Fitting an antibody to an IS200-like transposase domain

The surface covered by this antibody ran across several strands of the target, their neighbouring loops and an adjoining helical stretch, mixing aromatic side chains with histidines and charged groups. The target was a transposase IS200-like domain-containing protein from Muribaculaceae, and the binder was an Fv, a pair of heavy-chain and light-chain variable domains.

Target sequence: MKRRLYHICYTSHLEVFCRSYKDYCMMFNCIAQAMLKTQSNLLAYSIMSTHVHIICECFSPSDLVKRIRSSYVQMFNYRYCRRGSLGEESFFCDSLEGRRHVTTAISYVVRNPLHHEVCANPYAYPFSSIGQYFRDCRKKNKTS

Starting antibody: VH: QVQLKESGPGLVAPSQSLSITCTVSGFPLTRFILNWVRQPPGKGLEWLGMINTDGSTSYNSALKSRLSISKDNSKSQVFLKMNSLHTDDTARYYCARVYYIALGYWGQGTTLTVSS VL: DIQMTQSPASLSASVGETVTITCRASGNIFSLLAWYQQKQGKSPQLLVYYADRLLDGVPSRFSGSGSGTQYSLKINSLQPEDFGSYYCQHSYGTRFTFGGGTKLEIK

Predicted complex (target, then binder):
Amino acid sequence: MKRRLYHICYTSHLEVFCRSYKDYCMMFNCIAQAMLKTQSNLLAYSIMSTHVHIICECFSPSDLVKRIRSSYVQMFNYRYCRRGSLGEESFFCDSLEGRRHVTTAISYVVRNPLHHEVCANPYAYPFSSIGQYFRDCRKKNKTS
Amino acid sequence: QVQLKESGPGLVAPSQSLSITCTVSGFPLTRFILNWVRQPPGKGLEWLGMINTDGSTSYNSALKSRLSISKDNSKSQVFLKMNSLHTDDTARYYCARVYYIALGYWGQGTTLTVSS
Amino acid sequence: DIQMTQSPASLSASVGETVTITCRASGNIFSLLAWYQQKQGKSPQLLVYYADRLLDGVPSRFSGSGSGTQYSLKINSLQPEDFGSYYCQHSYGTRFTFGGGTKLEIK
Repeated sequence: MKRRLYHICYTSHLEVFCRSYKDYCMMFNCIAQAMLKTQSNLLAYSIMSTHVHIICECFSPSDLVKRIRSSYVQMFNYRYCRRGSLGEESFFCDSLEGRRHVTTAISYVVRNPLHHEVCANPYAYPFSSIGQYFRDCRKKNKTS
Repeated sequence: QVQLKESGPGLVAPSQSLSITCTVSGFPLTRFILNWVRQPPGKGLEWLGMINTDGSTSYNSALKSRLSISKDNSKSQVFLKMNSLHTDDTARYYCARVYYIALGYWGQGTTLTVSS
Repeated sequence: DIQMTQSPASLSASVGETVTITCRASGNIFSLLAWYQQKQGKSPQLLVYYADRLLDGVPSRFSGSGSGTQYSLKINSLQPEDFGSYYCQHSYGTRFTFGGGTKLEIK
């Protein structure tokens, strides 16, 4: 069984995923925990109020997305006293073929949504680390 | 080398059902999304739906009640089924594979004529 | 579903002219926008992805631009092989929705 590179996007249809800054942090924590549990490597991500992009190396993008969404919806429902699913059932997935495909997808994910919301390109493998993101997120909070 | 080829019945009577097969090669269906698109004669492209790596599907809202997309990963085949055919369903039917979150690879298409 | 409004529906131009085709989305598609060329009797071919990136092998006289809800395809110095139909398509929200198309004809 081999990890493969993917560009994953999942969206909300009628409701936003993130209503406040804390929700963005909760979403990232769900992503980070799912990466650890599935032995996946996070290369880049962006979290916007209506959708999430992830560039990663994983065994199964569907298993990864299921874990992230299940844990996030549980926390979201608890926080806002709500029930039921959140967002569209399916997700978008693009299998990344080669270095140029990967770097172009990372550029899109980091560049396009970066100026709108809490967005970071955490260096995981080989480019970012989950620990660095937590420190960067807290620094941004304190300066605001 | 990525290849996609559609095959279907060609001619079908109204109210019957359509079944079209897309046979792919050069990539595994376990890692790539496949899409169905149709084009009525002289008209534009209409997206029908897609099947994800895990078998989950997404459909054009206007046609959702009549469509079913499935696949057999071991045979490298994706299936489009459409019920309750009308003459308006006459079109060329394509399957297409995602590349850069766009439809980068297309089959040559197969024509379906719905006529009595 | 997010709808795509493509204009113009048809366009006549001479070789050497510059033309622009536009697409408007009914909601933000975050530059998940592609452009396709379709020659008579052929399958569509991808030209532009992520709104402004050219697929390898596409001539540099093609360029895509836009963000949010407004997008354009520009073709500089039209060549005889550029005549045909053009389609935009968004891929936001597990949907792949096409615009109505633009038929580009020789004057």

All structures and outcomes here were predicted by computer, and none was checked by experiment. Numbering is sequential along each chain, and residues without a chain label belong to the target. Each round was compared with the working design, the best one up to that point.

Round 1 combined heavy-chain Arg31→Tyr + light-chain Tyr49→Leu. The arginine, in CDR-H1, lay against target Tyr6 and the like-charged Arg4, while the framework tyrosine grazed Thr104. The pair was predicted to impair binding severely and was dropped. The variant could not be placed reliably on the target, leaving no basis for blaming either change alone.

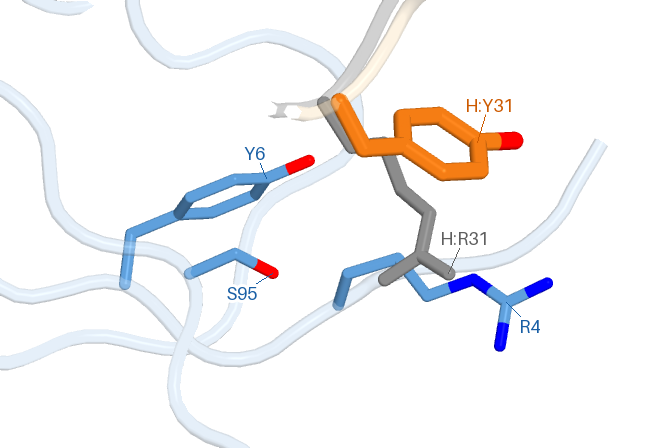
Heavy-chain Arg31→Tyr overlaid on the earlier pose near Arg4, Tyr6 and Ser95, with the old side chain gray, the new one orange and target residues blue. Throughout, dashed lines are the polar contacts of just the one model drawn; the text goes by what most predictions agree on, which may be fewer bonds.

Round 2 tried heavy-chain Ile33→Tyr + light-chain Ser31→Asp. The CDR-H1 isoleucine rested on target Phe92 and Cys93, and the CDR-L1 serine only brushed Tyr108. This variant was predicted to bind more tightly and became the working design. The tyrosine kept contact with Phe92, while the aspartate formed a salt bridge to Arg111 and hydrogen bonds to His115 and His116. An acid plausibly suited that basic, polar patch, but the credit could not be divided.

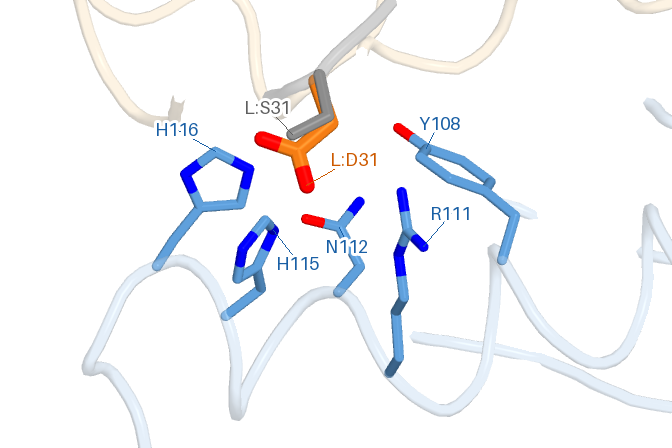
Light-chain Ser31→Asp with target Tyr108, Arg111, His115 and His116.

Round 3 made the single change heavy-chain Tyr33→Val, replacing the ring that leaned on target Phe92. It was predicted to improve binding and was kept. Valine touched Cys93 instead, and hydrogen bonds from elsewhere in the antibody to Ser90 and Thr50 disappeared. The contacts alone did not explain the gain, though a compact side chain may have fitted more easily against the strand.

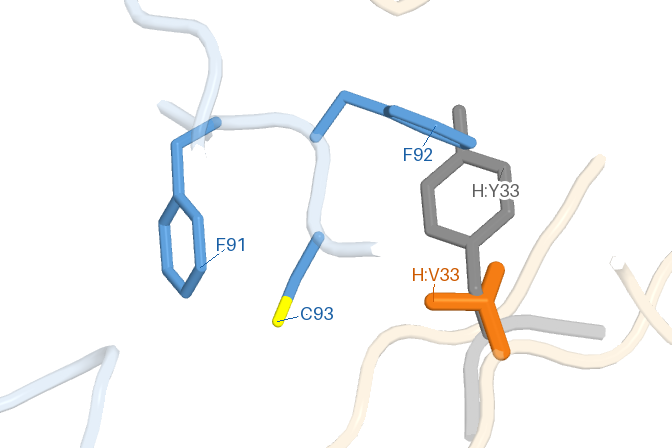
Heavy-chain Tyr33→Val beside target Phe91, Phe92 and Cys93.

In round 4 came heavy-chain Ile101→Met, in CDR-H3. The isoleucine contacted target His7, Phe92 and Asp94, with a backbone hydrogen bond to Asp94. The variant was predicted to bind more tightly, so methionine was carried forward. It preserved those contacts and reached Cys93, while heavy-chain Val33 and light-chain Ser91 settled against Phe92. A flexible, unbranched hydrophobic side chain probably let the surrounding residues close in.

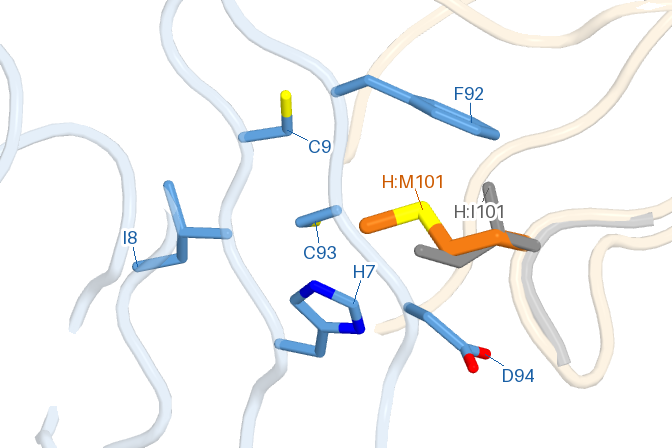
Heavy-chain Ile101→Met among target His7, Phe92, Cys93 and Asp94.

Round 5 tested light-chain Phe30→Asn. This CDR-L1 ring lay against target Met48, His51 and His116, and its backbone hydrogen-bonded to Tyr108 and His116. Predicted binding was essentially unchanged, and phenylalanine stayed. Asparagine gave up Met48 but hydrogen-bonded to His51, His53, Tyr108, Asn112 and His116, apparently exchanging nonpolar contact for polar contact of similar worth.

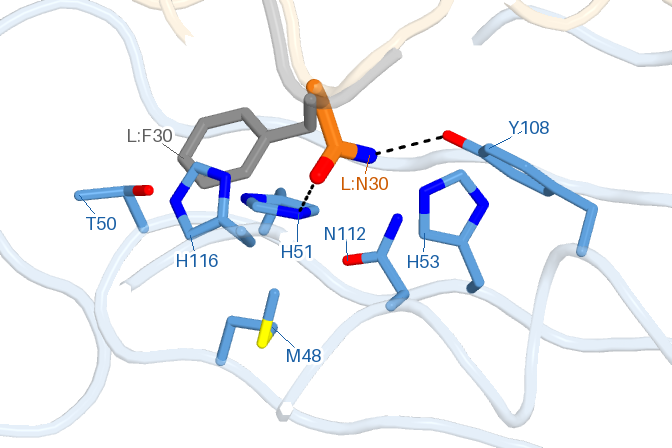
Light-chain Phe30→Asn with target Met48, His51, His53, Tyr108, Asn112 and His116.

Round 6 paired heavy-chain Phe32→Asn + light-chain Phe30→Lys. The former ring, in CDR-H1, covered target Ser95 and Glu97, and the latter still met Met48, His51 and His116. The variant was predicted to bind more weakly and was set aside. Asparagine hardly reached the old partners, while lysine retained the histidines but lost Met48. Either thinner coverage of the target or an ill-suited positive charge could have been responsible.

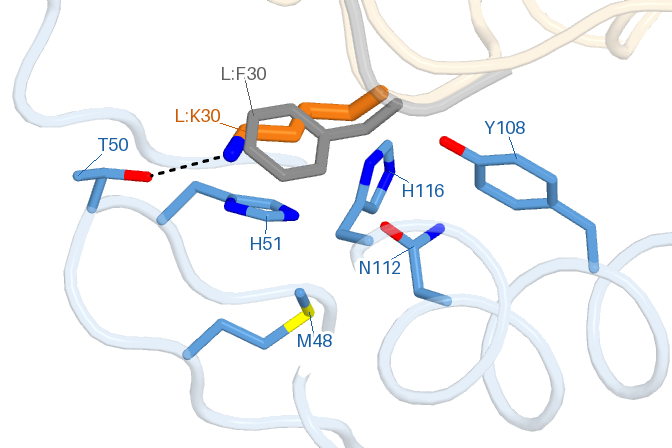
Light-chain Phe30→Lys near target Met48, His51 and His116.

Round 7 turned to CDR-L3 with light-chain Tyr92→Asn. The tyrosine sat against target Thr11 and His51 and hydrogen-bonded to the histidine. The change was predicted to impair binding sharply and was rejected. Asparagine held Thr11 but lost His51, and heavy-chain contacts with Phe92 and Cys93 also fell away. The long aromatic side chain may therefore have helped to seat both antibody chains.

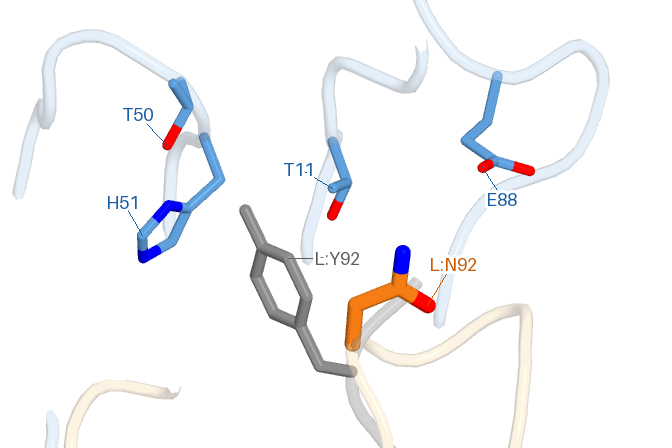
Light-chain Tyr92→Asn beside target Thr11, Thr50 and His51.

Round 8 restored a starting residue with light-chain Asp31→Ser. By then the aspartate hydrogen-bonded to target His115 and touched His116, without its earlier salt bridge. The reversal had no clear effect on predicted binding, and aspartate remained. Serine merely skimmed Tyr108, suggesting that the aspartate's contacts contributed little in this version of the antibody.

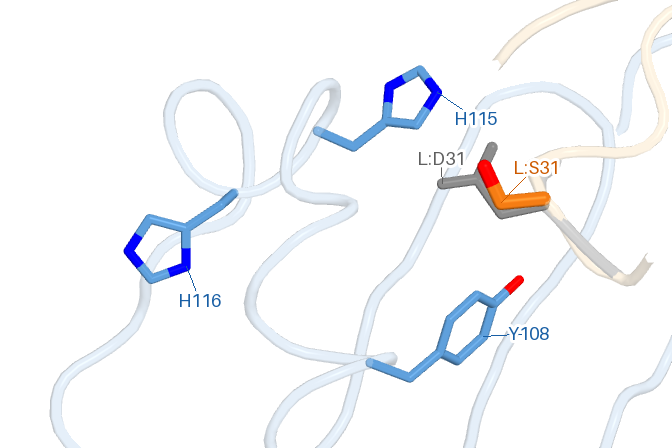
Light-chain Asp31→Ser with target Tyr108, His115 and His116.

Round 9 lengthened the same side chain with light-chain Asp31→Glu, again replacing the residue that met target His115 and His116. The variant was predicted to bind about as tightly and was not adopted. Glutamate hydrogen-bonded to His116, as did light-chain Asn28. With serine, aspartate and glutamate faring alike, the position seemed tolerant of different polar groups.

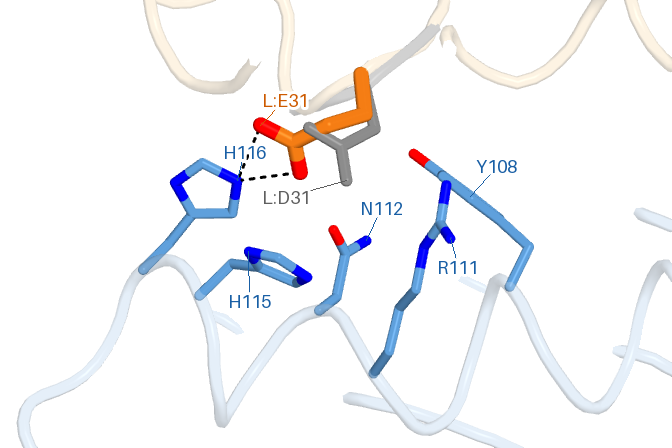
Light-chain Asp31→Glu near target Arg111, His115 and His116.

Round 10 introduced heavy-chain Asp54→Leu in CDR-H2, where the aspartate touched target Ser62. The variant was predicted to bind far more weakly and was discarded. Leucine kept Ser62 and added Phe91, but heavy-chain Asn52 lost its packing against Phe91, Met50 in the same chain left Phe92, and heavy-chain Val33 left Cys93. The added hydrophobic bulk may have displaced more useful neighbours.

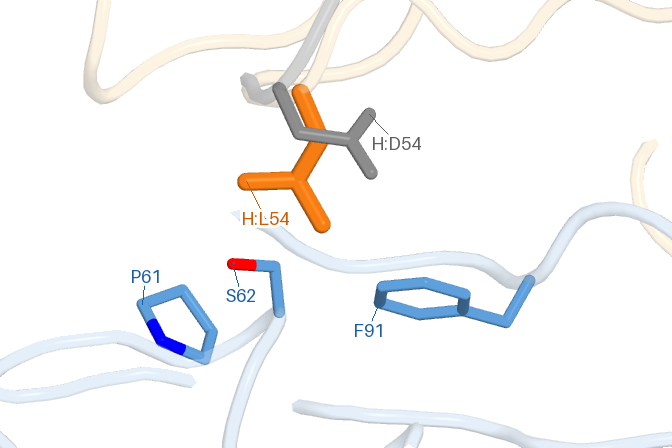
Heavy-chain Asp54→Leu beside target Pro61, Ser62 and Phe91.

Round 11 tested heavy-chain Met101→Arg at the position nestled among target His7, Phe92, Cys93 and Asp94. This was predicted to impair binding, and methionine was retained. Arginine kept Phe92 and the backbone bond to Asp94 and reached Cys9, but it lost His7 and Cys93 and formed no salt bridge. Neighbouring antibody residues also withdrew from Phe92. A long, charged group probably fitted this site less well than either isoleucine or methionine.

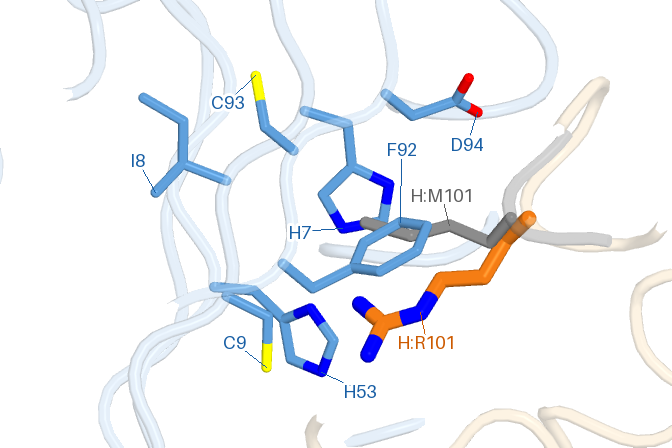
Heavy-chain Met101→Arg among target His7, Cys9, Phe92, Cys93 and Asp94.

Round 12 moved to CDR-L2 with light-chain Arg53→Tyr. The arginine hydrogen-bonded to target Ser107 but stood close to the positively charged Arg111. Predicted binding stayed about level, so the working design stood. Tyrosine rested on Thr104 instead, and relief from charge repulsion may simply have offset the lost hydrogen bond.

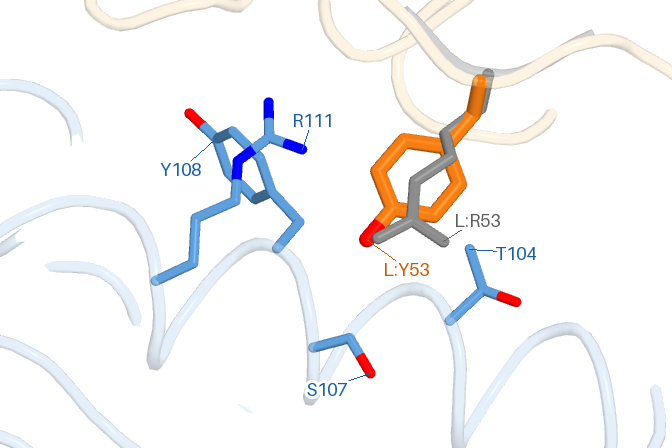
Light-chain Arg53→Tyr with target Thr104, Ser107 and Arg111.

Round 13 combined heavy-chain Asn52→Trp + heavy-chain Tyr99→Gln. The CDR-H2 asparagine hydrogen-bonded to target Ser90 and the backbone of Phe91, while the CDR-H3 tyrosine lay against His101. Together they were predicted to impair binding greatly and were dropped. No dependable bound arrangement emerged. Tryptophan might have crowded a close polar fit, or glutamine might have forfeited useful ring contact.

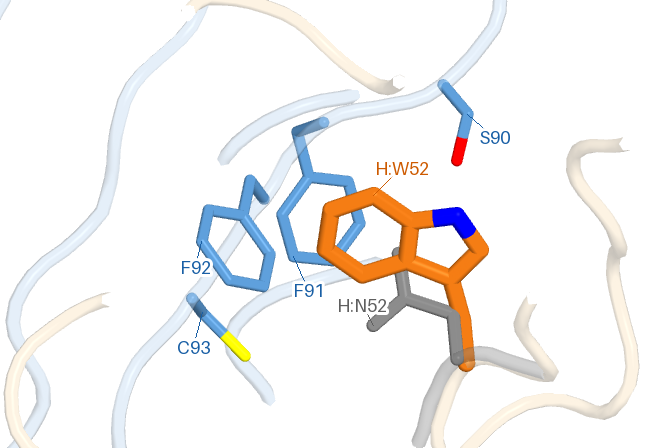
Heavy-chain Asn52→Trp overlaid on the earlier pose near target Ser90, Phe91 and Phe92.

Round 14 brought heavy-chain Val33→Phe + light-chain Thr94→Trp. The valine touched target Phe92 and Cys93, and the CDR-L3 threonine hydrogen-bonded to Glu88 while contacting Ser90 and Phe91. Much weaker binding was predicted, and neither change was kept. The antibody's position on the target was too uncertain to read contacts from. Crowding was plausible, although heavy-chain position 33 had accommodated a tyrosine earlier, so ring size there could not be assumed to be the cause.

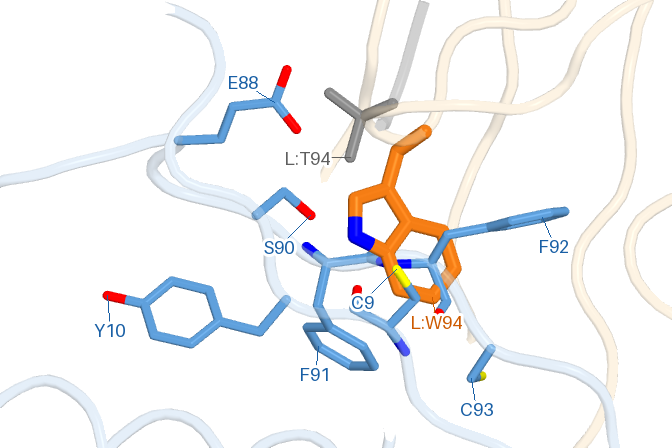
Light-chain Thr94→Trp overlaid on the earlier pose near target Glu88, Ser90, Phe91 and Phe92.

Round 15 tried heavy-chain Phe32→Tyr + light-chain Arg53→Gln. The phenylalanine covered target Ser95 and Glu97, and the arginine bonded to Ser107 near Arg111. The pair was predicted to leave binding much as it was and was not taken up. Tyrosine preserved the ring contacts and added a hydrogen bond to Glu97, whereas glutamine only glanced off Thr104 and Arg111. Both changes may have been neutral, or their effects may have cancelled.

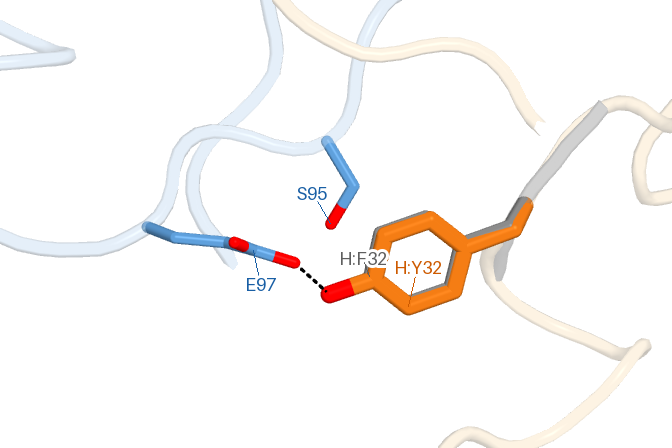
Heavy-chain Phe32→Tyr beside target Ser95 and Glu97.

Round 16 made light-chain Tyr50→Ser + light-chain Tyr92→Gln. The first tyrosine, in CDR-L2, lay across target Thr104, Ala105 and Tyr108, and the second engaged Thr11 and His51. The variant was predicted to bind far more weakly and was rejected. Serine scarcely reached Tyr108, glutamine shifted to His13, and heavy-chain contacts with Phe92 and Cys93 were lost. Round 7 suggested that replacing light-chain Tyr92 could account for much of this, leaving the other tyrosine's share unresolved.

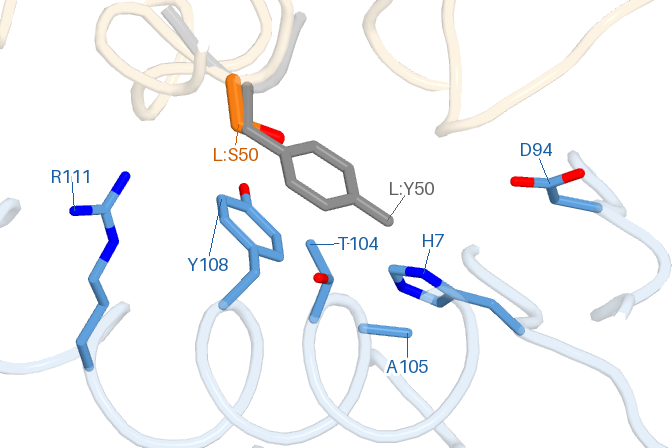
Light-chain Tyr50→Ser with target Thr104, Ala105 and Tyr108.

Round 17 tested light-chain Ser91→Thr, at a CDR-L3 position touching target Phe92. The change made no appreciable difference to predicted binding, and serine stayed. Threonine maintained the same contact, its extra methyl group apparently tolerated without adding anything useful.

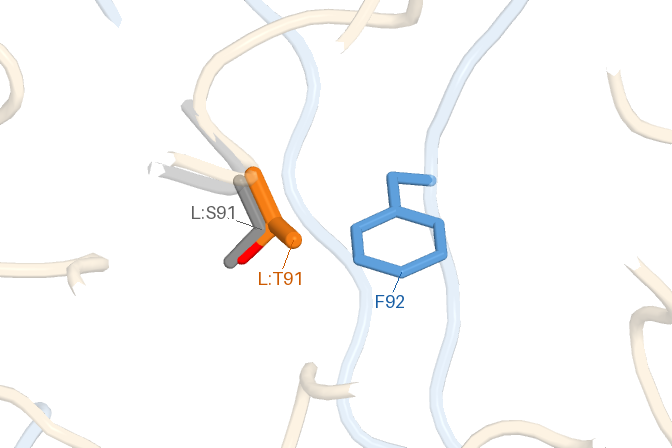
Light-chain Ser91→Thr beside target Phe92.

The best design overall was the one reached in round 4, carrying heavy-chain Ile33→Val + heavy-chain Ile101→Met + light-chain Ser31→Asp. It was predicted to bind far more tightly than the starting antibody, with a confidently modelled interface.

Final antibody: VH: QVQLKESGPGLVAPSQSLSITCTVSGFPLTRFVLNWVRQPPGKGLEWLGMINTDGSTSYNSALKSRLSISKDNSKSQVFLKMNSLHTDDTARYYCARVYYMALGYWGQGTTLTVSS VL: DIQMTQSPASLSASVGETVTITCRASGNIFDLLAWYQQKQGKSPQLLVYYADRLLDGVPSRFSGSGSGTQYSLKINSLQPEDFGSYYCQHSYGTRFTFGGGTKLEIK

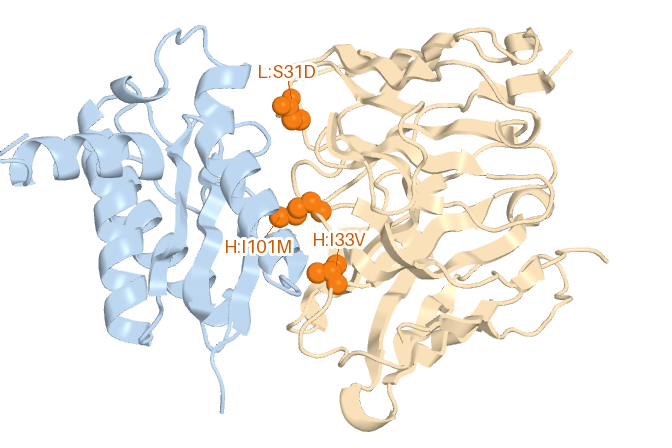
The final complex, with the target pale blue, the antibody pale orange and side chains that differ from the start as orange spheres.

For this target, the predictions favored close, mostly nonpolar packing around Phe92 and Cys93. Heavy-chain position 101 did best with flexible methionine, its backbone bonded to target Asp94, and heavy-chain position 33 preferred compact valine to tyrosine. They also favored tyrosine at light-chain position 92, spanning target Thr11 and His51, and aspartate over leucine at heavy-chain position 54.

Evidence from paired changes was less specific, but it supported keeping rings at heavy-chain positions 32 and 99 and light-chain position 50, along with small hydrogen-bonding residues at heavy-chain 52 and light-chain 94. Light-chain positions 30, 31, 53 and 91 each accepted alternatives with little predicted effect.

The clearest changes to avoid were arginine at heavy-chain 101, leucine at heavy-chain 54 and a short amide at light-chain 92. Each made a new contact of its own while loosening the packing around target Phe92, and each was predicted to weaken binding.